Interviewer: The target is acyl carrier protein from Bacillaceae.

Target sequence: MTNSQKIKEVLVQLKTEVQTIDSDASWGKAIEKHDLILIGENFNKIDSIEFCHSLKEIHNIDISYGDLLQIIPTLCDSLNMKNEPAFFGEDTSKLAGYYIELF

Starting minibinder: SEEVKEKVKEFVNRYANILGISEEITKEIMKLLTEAILAEEVDFDEFAKKLREIDPEMPQFEIDSDTAFVKYMRR

Predicted starting complex, target first:
Amino acid sequence: MTNSQKIKEVLVQLKTEVQTIDSDASWGKAIEKHDLILIGENFNKIDSIEFCHSLKEIHNIDISYGDLLQIIPTLCDSLNMKNEPAFFGEDTSKLAGYYIELF
Amino acid sequence: SEEVKEKVKEFVNRYANILGISEEITKEIMKLLTEAILAEEVDFDEFAKKLREIDPEMPQFEIDSDTAFVKYMRR
Repeated sequence: MTNSQKIKEVLVQLKTEVQTIDSDASWGKAIEKHDLILIGENFNKIDSIEFCHSLKEIHNIDISYGDLLQIIPTLCDSLNMKNEPAFFGEDTSKLAGYYIELF
Repeated sequence: SEEVKEKVKEFVNRYANILGISEEITKEIMKLLTEAILAEEVDFDEFAKKLREIDPEMPQFEIDSDTAFVKYMRR
């Protein structure tokens, strides 16, 4: 199975699990399980830096940050997940990461 | 507050390692973020201002747009 396929499956798993968050306790358990900070009013927002860490350390998917950034737009499009790029400084030519909305 | 400092250190080091931020700037970010999290009223607009004064090349991540991040860091 390719890293892209494995990462897609992780995004689907996260989406499913985060939709079941109904308390501070379930929110905390989800963060601990994935070592991944969940933010936003619906706890459905993650950033690519936190995601890269979770993929490597929790999901045993060895991917470089640069490779992850290249595939995030395609994966999000295929899953109907919104993403928002972030850039170094005010120059939009130098990508720093993405936010991903799981739902 | 030692727990907050440790969480900030872990979070900022992760960012710094991946984005290639210098050790000197990383330490300043840790200090600023710790102060912001521990303030009686958290003002992340002020944090963002101070961060850009340290390094105008910092990413324009919304490190925190809501209370969930503060709540996590204070856990």

All structures and effects here come from computation, not experiment.

Is mutating the binder's Arg14 to His, Glu57 to Tyr and Phe61 to Ile harmful or helpful?

Designer: Very harmful, apparently, and no reliable pose is predicted. Arg14, in helix 1, forms a salt bridge with target Glu50 that the shorter, mostly neutral histidine probably cannot keep. Loop residue Glu57 and Phe61, in helix 4, also touch the target, so the cause is unresolved.

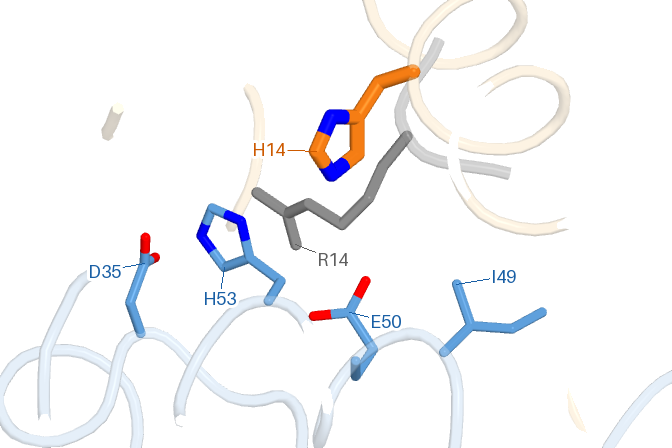
Arg14 to His near target Glu50 and His53, with the old side chain gray, the new one orange and target residues blue. These views use one predicted model apiece and draw its polar contacts as dashes; the text follows the consensus of the predictions, so the two can differ.

Interviewer: Would you expect Leu19 to Ala, Glu57 to Asn and Ala68 to Leu to destabilise the complex?

Designer: Yes, it is likely much less stable, with no dependable pose. Alanine may lose Leu19's hydrophobic contact with target Ile49 and Phe88, while leucine may crowd the spot where Ala68 meets target Ile39 and Phe43.

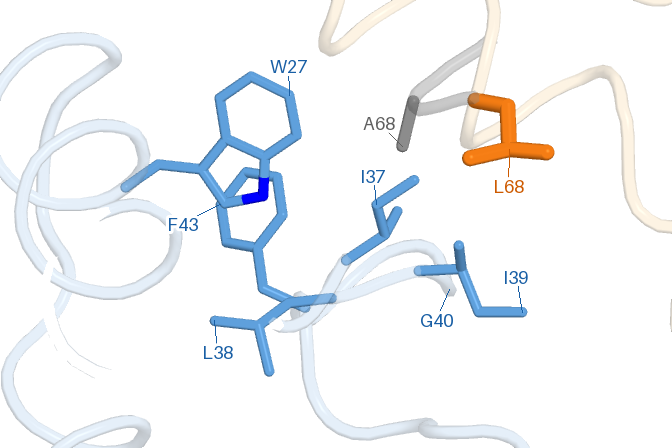
Ala68 to Leu near target Ile37, Ile39 and Phe43.

Interviewer: Do Ile18 to Val, Phe61 to Val and Ser65 to Glu weaken binding?

Designer: Yes, predicted binding falls sharply, and the binder's placement is uncertain. Ile18 rests against target Ile49 and Tyr65, and Phe61 covers target Ile49, Ala86, Ala96, Gly97 and Tyr99. Shrinking both plausibly leaves gaps. Ser65 has no consistent contact to lose.

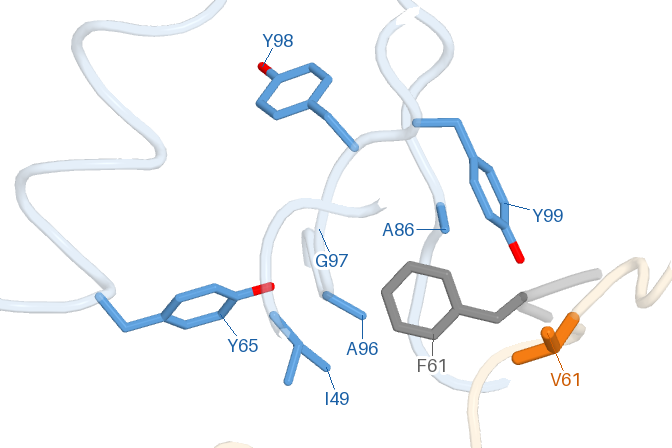
Phe61 to Val, overlaid on the earlier pose, near target Ile49, Ala86 and Tyr99.

Interviewer: True or false: with Tyr15 to Ile, Pro59 to Asn and Ile63 to Glu, the binder binds less well than the current lead.

Designer: True, it is predicted to bind far less well, without a clear pose. Isoleucine cannot supply Tyr15's hydrogen bond to target Asp47, and polar asparagine may poorly replace Pro59 against target Phe88 and Ala96. Ile63 bonds to target Tyr99 through its backbone, so that mutation is harder to interpret.

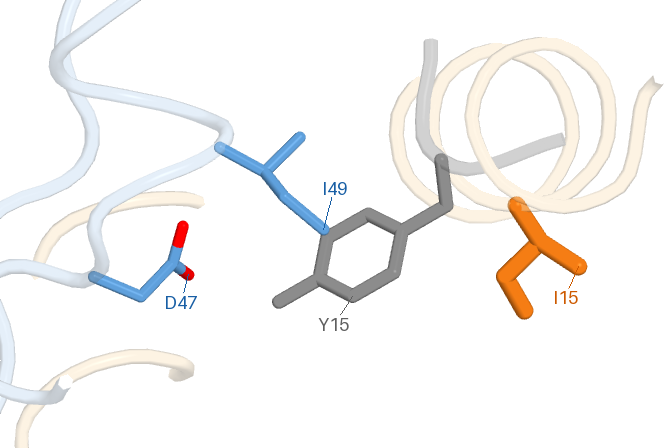
Tyr15 to Ile, overlaid on the earlier pose, near target Asp47 and Ile49.

Interviewer: Are Tyr15 to Pro, Met58 to Gln and Phe61 to Leu harmful or helpful?

Designer: Very harmful, the prediction suggests, and no convincing complex emerges. Proline removes the hydroxyl that bonds to target Asp47 and may distort helix 1. Phe61's ring also goes, while Met58's link to target Gly89 involves only backbone.

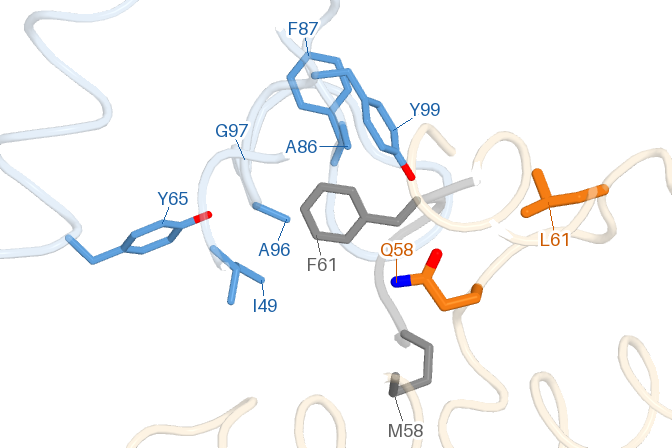
Phe61 to Leu and Met58 to Gln, overlaid on the earlier pose, near target Ile49, Phe87 and Tyr99.

Interviewer: Would you expect Arg14 to Gln, Pro56 to Leu and Pro59 to Ala to destabilise the complex?

Designer: Yes, likely severely, leaving the pose unresolved. Glutamine has no charge to pair with target Glu50. Pro56 only grazes target Gly89, but replacing both prolines could loosen the loop that meets target Phe88 and Ala96.

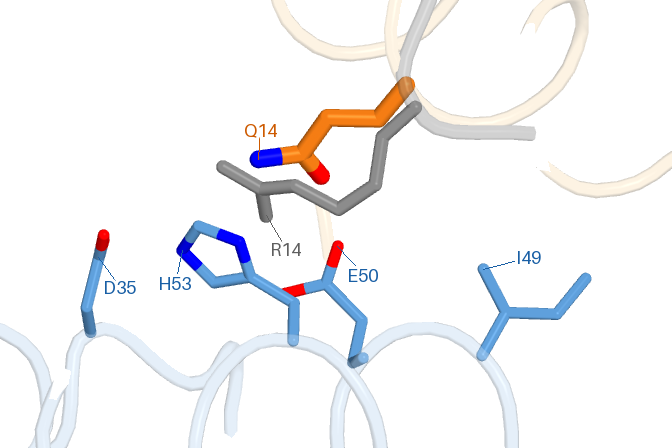
Arg14 to Gln, overlaid on the earlier pose, near target Glu50 and His53.

Interviewer: Do Ser65 to Trp, Phe69 to Leu and Tyr72 to Met weaken binding?

Designer: Yes, modelled binding is far weaker. Tyr72 lies against a hydrophobic target patch of Trp27, Ile31 and Ile37, whereas none of the new helix 4 residues holds a lasting contact. The binder shifts and its Thr67 meets that patch, apparently a poor substitute for an aromatic ring.

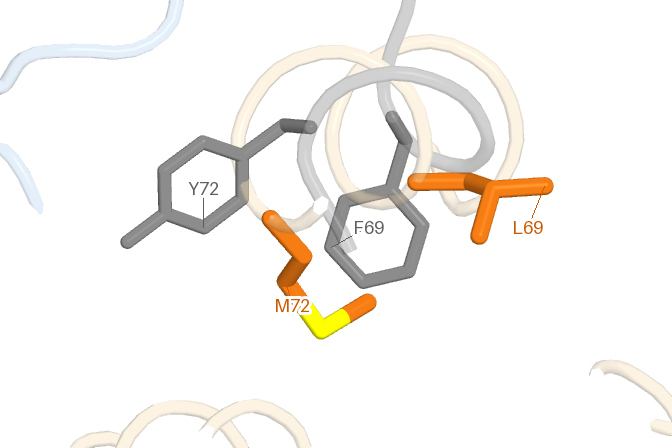
Tyr72 to Met and Phe69 to Leu, with the old binder overlaid on the new pose and no target residue near enough to draw.

Interviewer: True or false: with Ile18 to Val, Leu19 to Tyr and Phe61 to Leu, binding falls short of the current lead.

Designer: False; predicted binding is far better, and this variant becomes the current lead. Val18 still touches target Ile49 and Tyr65. Tyr19 keeps target Ile49 and Phe88 and also reaches Ala96. Leu61 gives up target Ile49, Ala96 and Gly97 for Asp47 and Tyr98, and its backbone bonds to Tyr99.

The pose shifts, trading some loop hydrogen bonds for contacts such as binder Asp64's bond to target Tyr99. The larger ring at position 19 may cover the hydrophobic surface better, but its effect is not isolated.

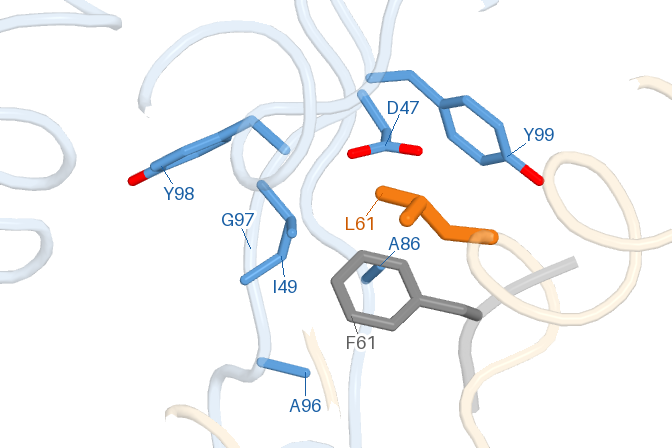
Phe61 to Leu near target Asp47, Ala86, Tyr98 and Tyr99.

Interviewer: Are Arg14 to Val, Pro59 to Trp and Asp64 to Phe harmful or helpful?

Designer: Very harmful, apparently, with no trustworthy predicted pose. In the current lead, Arg14 pairs with target Asp35 and Glu50 and hydrogen-bonds to His53. Valine can do none of that, phenylalanine cannot reproduce Asp64's polar side chain at target Tyr99, and tryptophan may crowd the loop.

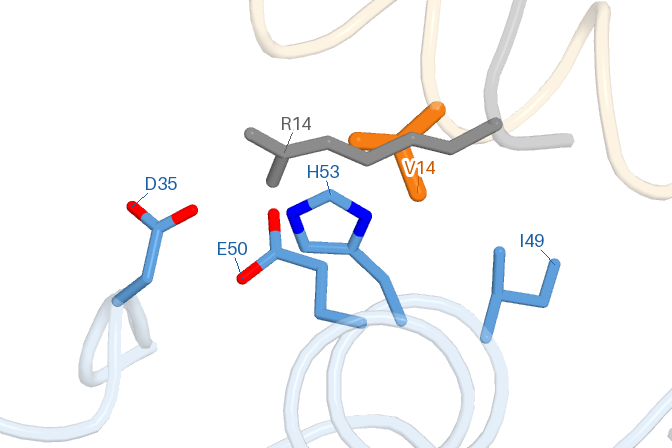
Arg14 to Val near target Asp35, Glu50 and His53.

Interviewer: Would you expect Phe11 to His, Leu61 to Trp and Lys71 to Trp to destabilise the complex?

Designer: Yes, it is likely greatly destabilised. Phe11 sits against target Ile37 and Glu50, which the more polar histidine only brushes. Trp61 reaches more of the target, but binder Pro59 loses target Ala96 and binder Ser65 loses its bond to target Asp47. Trp71, like lysine, hardly meets target Trp27. The losses seem to outweigh the added coverage.

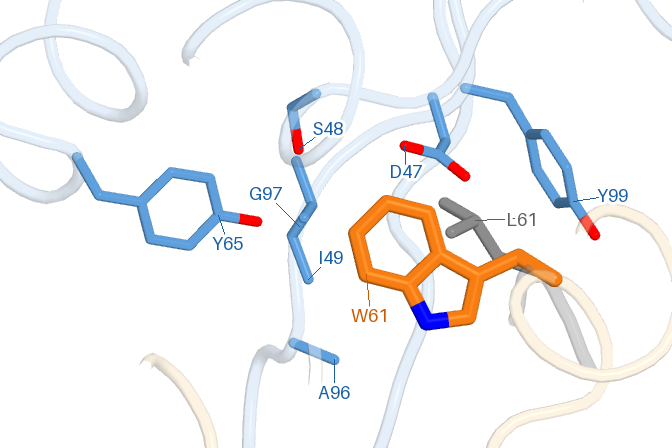
Leu61 to Trp near target Asp47, Ile49 and Tyr99.

Interviewer: Do Pro59 to Met, Ser65 to Met and Tyr72 to Trp weaken binding?

Designer: Yes, a large loss is predicted. Met59 leaves target Phe88 and Ala96 for Gly89 and Glu90, and Met65 drops the bond to target Asp47. Trp72 stays on target Trp27 and Ile31 but lacks tyrosine's hydrogen bond to Glu32. Binder Leu61 also loses packing, so the disturbance appears to spread.

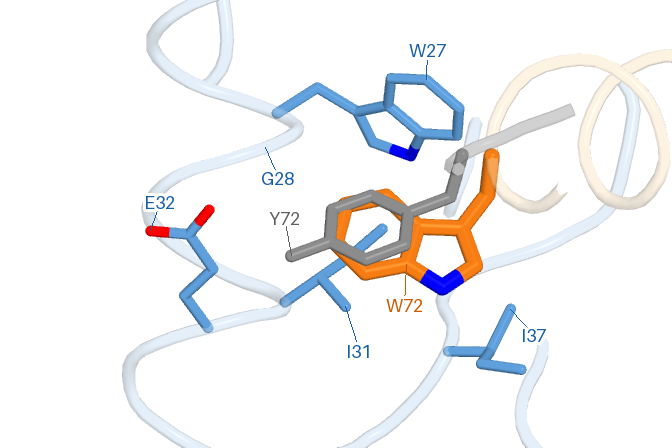
Tyr72 to Trp near target Trp27, Ile31 and Glu32.

Interviewer: True or false: with Phe11 to Trp, Arg14 to Gln and Glu57 to Pro, the binder no longer matches the current lead.

Designer: True, it is expected to bind far less well, and its position is unclear. Glutamine forfeits the salt bridges to target Asp35 and Glu50. Tryptophan may be too bulky beside target Ile37, and proline could disturb the backbone bond to target Gly89.

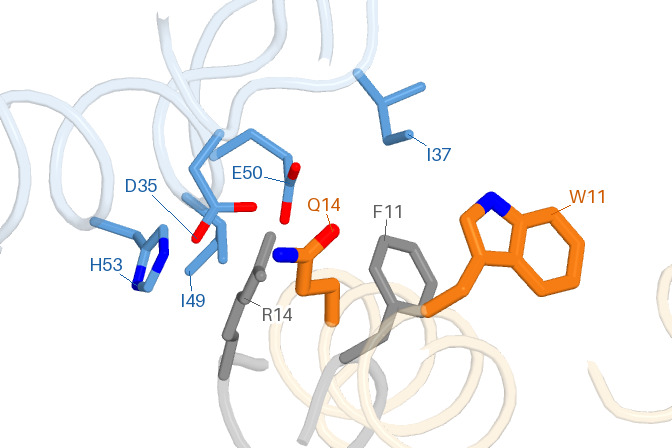
Arg14 to Gln and Phe11 to Trp, overlaid on the earlier pose, near target Asp35, Ile37 and Glu50.

Interviewer: Are Val18 to Ala, Leu61 to Phe and Arg75 to Gln harmful or helpful?

Designer: Helpful, apparently: predicted binding improves, and this variant becomes the current lead. The restored Phe61 regains target Ile49, Ala96 and Gly97 while keeping leucine's contacts. Ala18 lets go of target Ile49 and Tyr65, perhaps making room for binder Tyr19, which now hydrogen-bonds to target Tyr65 and the Ala96 backbone. At the binder's end, Gln75 trades a salt bridge with target Glu32 for a bond to the target's Asp24 backbone. No single mutation can claim the gain.

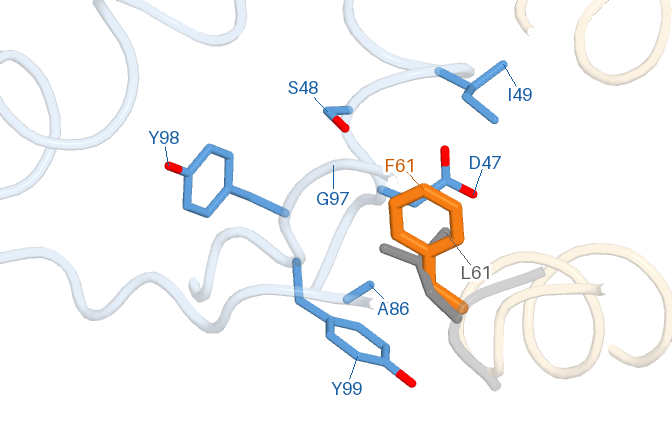
Leu61 to Phe near target Ile49, Gly97 and Tyr99.

Interviewer: Would you expect Met58 to Leu, Pro59 to Gln and Ala68 to Leu to destabilise the complex?

Designer: Yes, likely by a lot, and no pose is convincing. Met58 and Ala68 only skim the target, so their contacts explain little. Glutamine may lose proline's fit against target Phe88 and Ala96, or Leu68 may lack room near target Ile39.

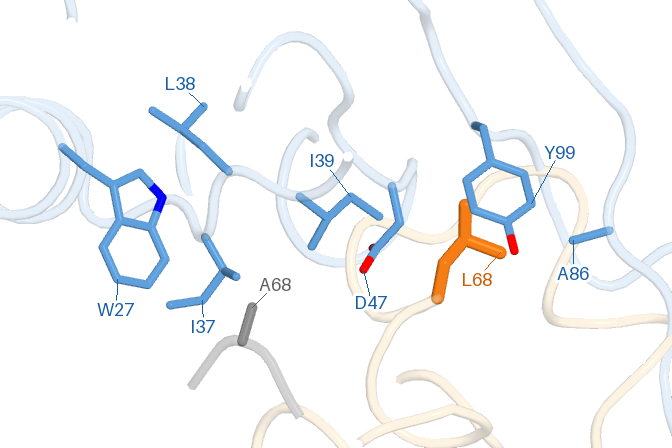
Ala68 to Leu, overlaid on the earlier pose, near target Trp27, Ile37 and Ile39.

Interviewer: Do Glu57 to Thr, Ser65 to His and Lys71 to Tyr weaken binding?

Designer: Yes, computed binding is much weaker, which the local contacts don't explain. Thr57 keeps the bond to target Gly89, His65 keeps target Asp47 and adds Ile37 and Ile39, and Tyr71 engages target Asp24 and Trp27. The cost may lie elsewhere: binder Tyr19 loses target Tyr65, and binder Phe61 loses target Tyr98.

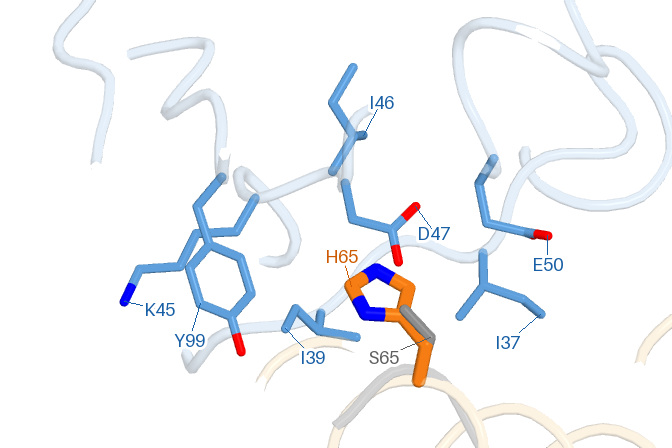
Ser65 to His near target Ile37, Ile39 and Asp47.

Interviewer: True or false: with Pro59 to Met, Phe61 to His and Ser65 to His, the binder binds less well than the current lead.

Designer: True, far less well in the prediction. Met59 exchanges target Phe88 and Ala96 for Ala86. His61 keeps target Tyr99 but otherwise leaves phenylalanine's site for target Glu84, perhaps because it is more polar. His65 still bonds to target Asp47, yet binder Arg14 loses its bonds to target Asp35 and His53.

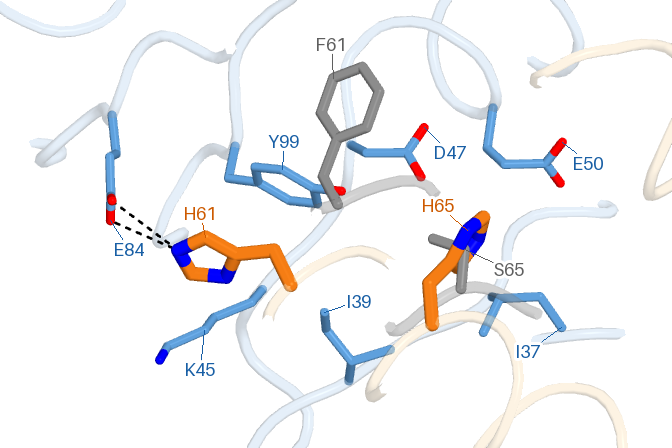
Phe61 to His and Ser65 to His near target Asp47, Glu84 and Tyr99.

Interviewer: Which design is best overall?

Designer: The current lead, predicted to bind far better than the start. Its net mutations are Ile18 to Ala, Leu19 to Tyr and Arg75 to Gln.

Final sequence: SEEVKEKVKEFVNRYANAYGISEEITKEIMKLLTEAILAEEVDFDEFAKKLREIDPEMPQFEIDSDTAFVKYMRQ

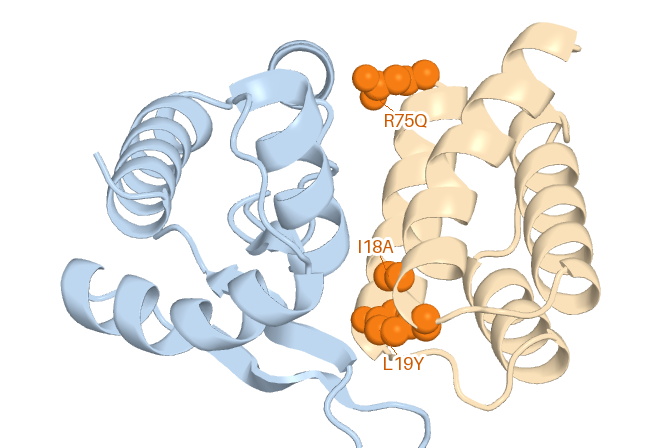
The whole final complex, with the target pale blue, the binder pale orange and side chains that differ from the start as orange spheres.

Interviewer: What does this target want from a binder?

Designer: The predictions favor aromatic rings on its hydrophobic surfaces: binder Tyr19 and Phe61 around target Ile49 and Ala96, binder Phe11 and Phe69 on target Ile37, and binder Tyr72 on target Trp27 and Ile31. Leucine can also serve at position 61 alongside Val18 and Tyr19, and position 18 can be small.

They also favor a positive Arg14 facing target Asp35 and Glu50, a rigid Pro59 against target Phe88, and hydrogen bonds from binder Asp64, Ser65 and Gln75 to target Tyr99, Asp47 and Asp24, respectively.

They argue against replacing Arg14 or Pro59, enlarging Ser65 or Ala68, and gaining local contacts at the expense of existing ones. Because the mutations always come in groups, each single-position preference remains an inference.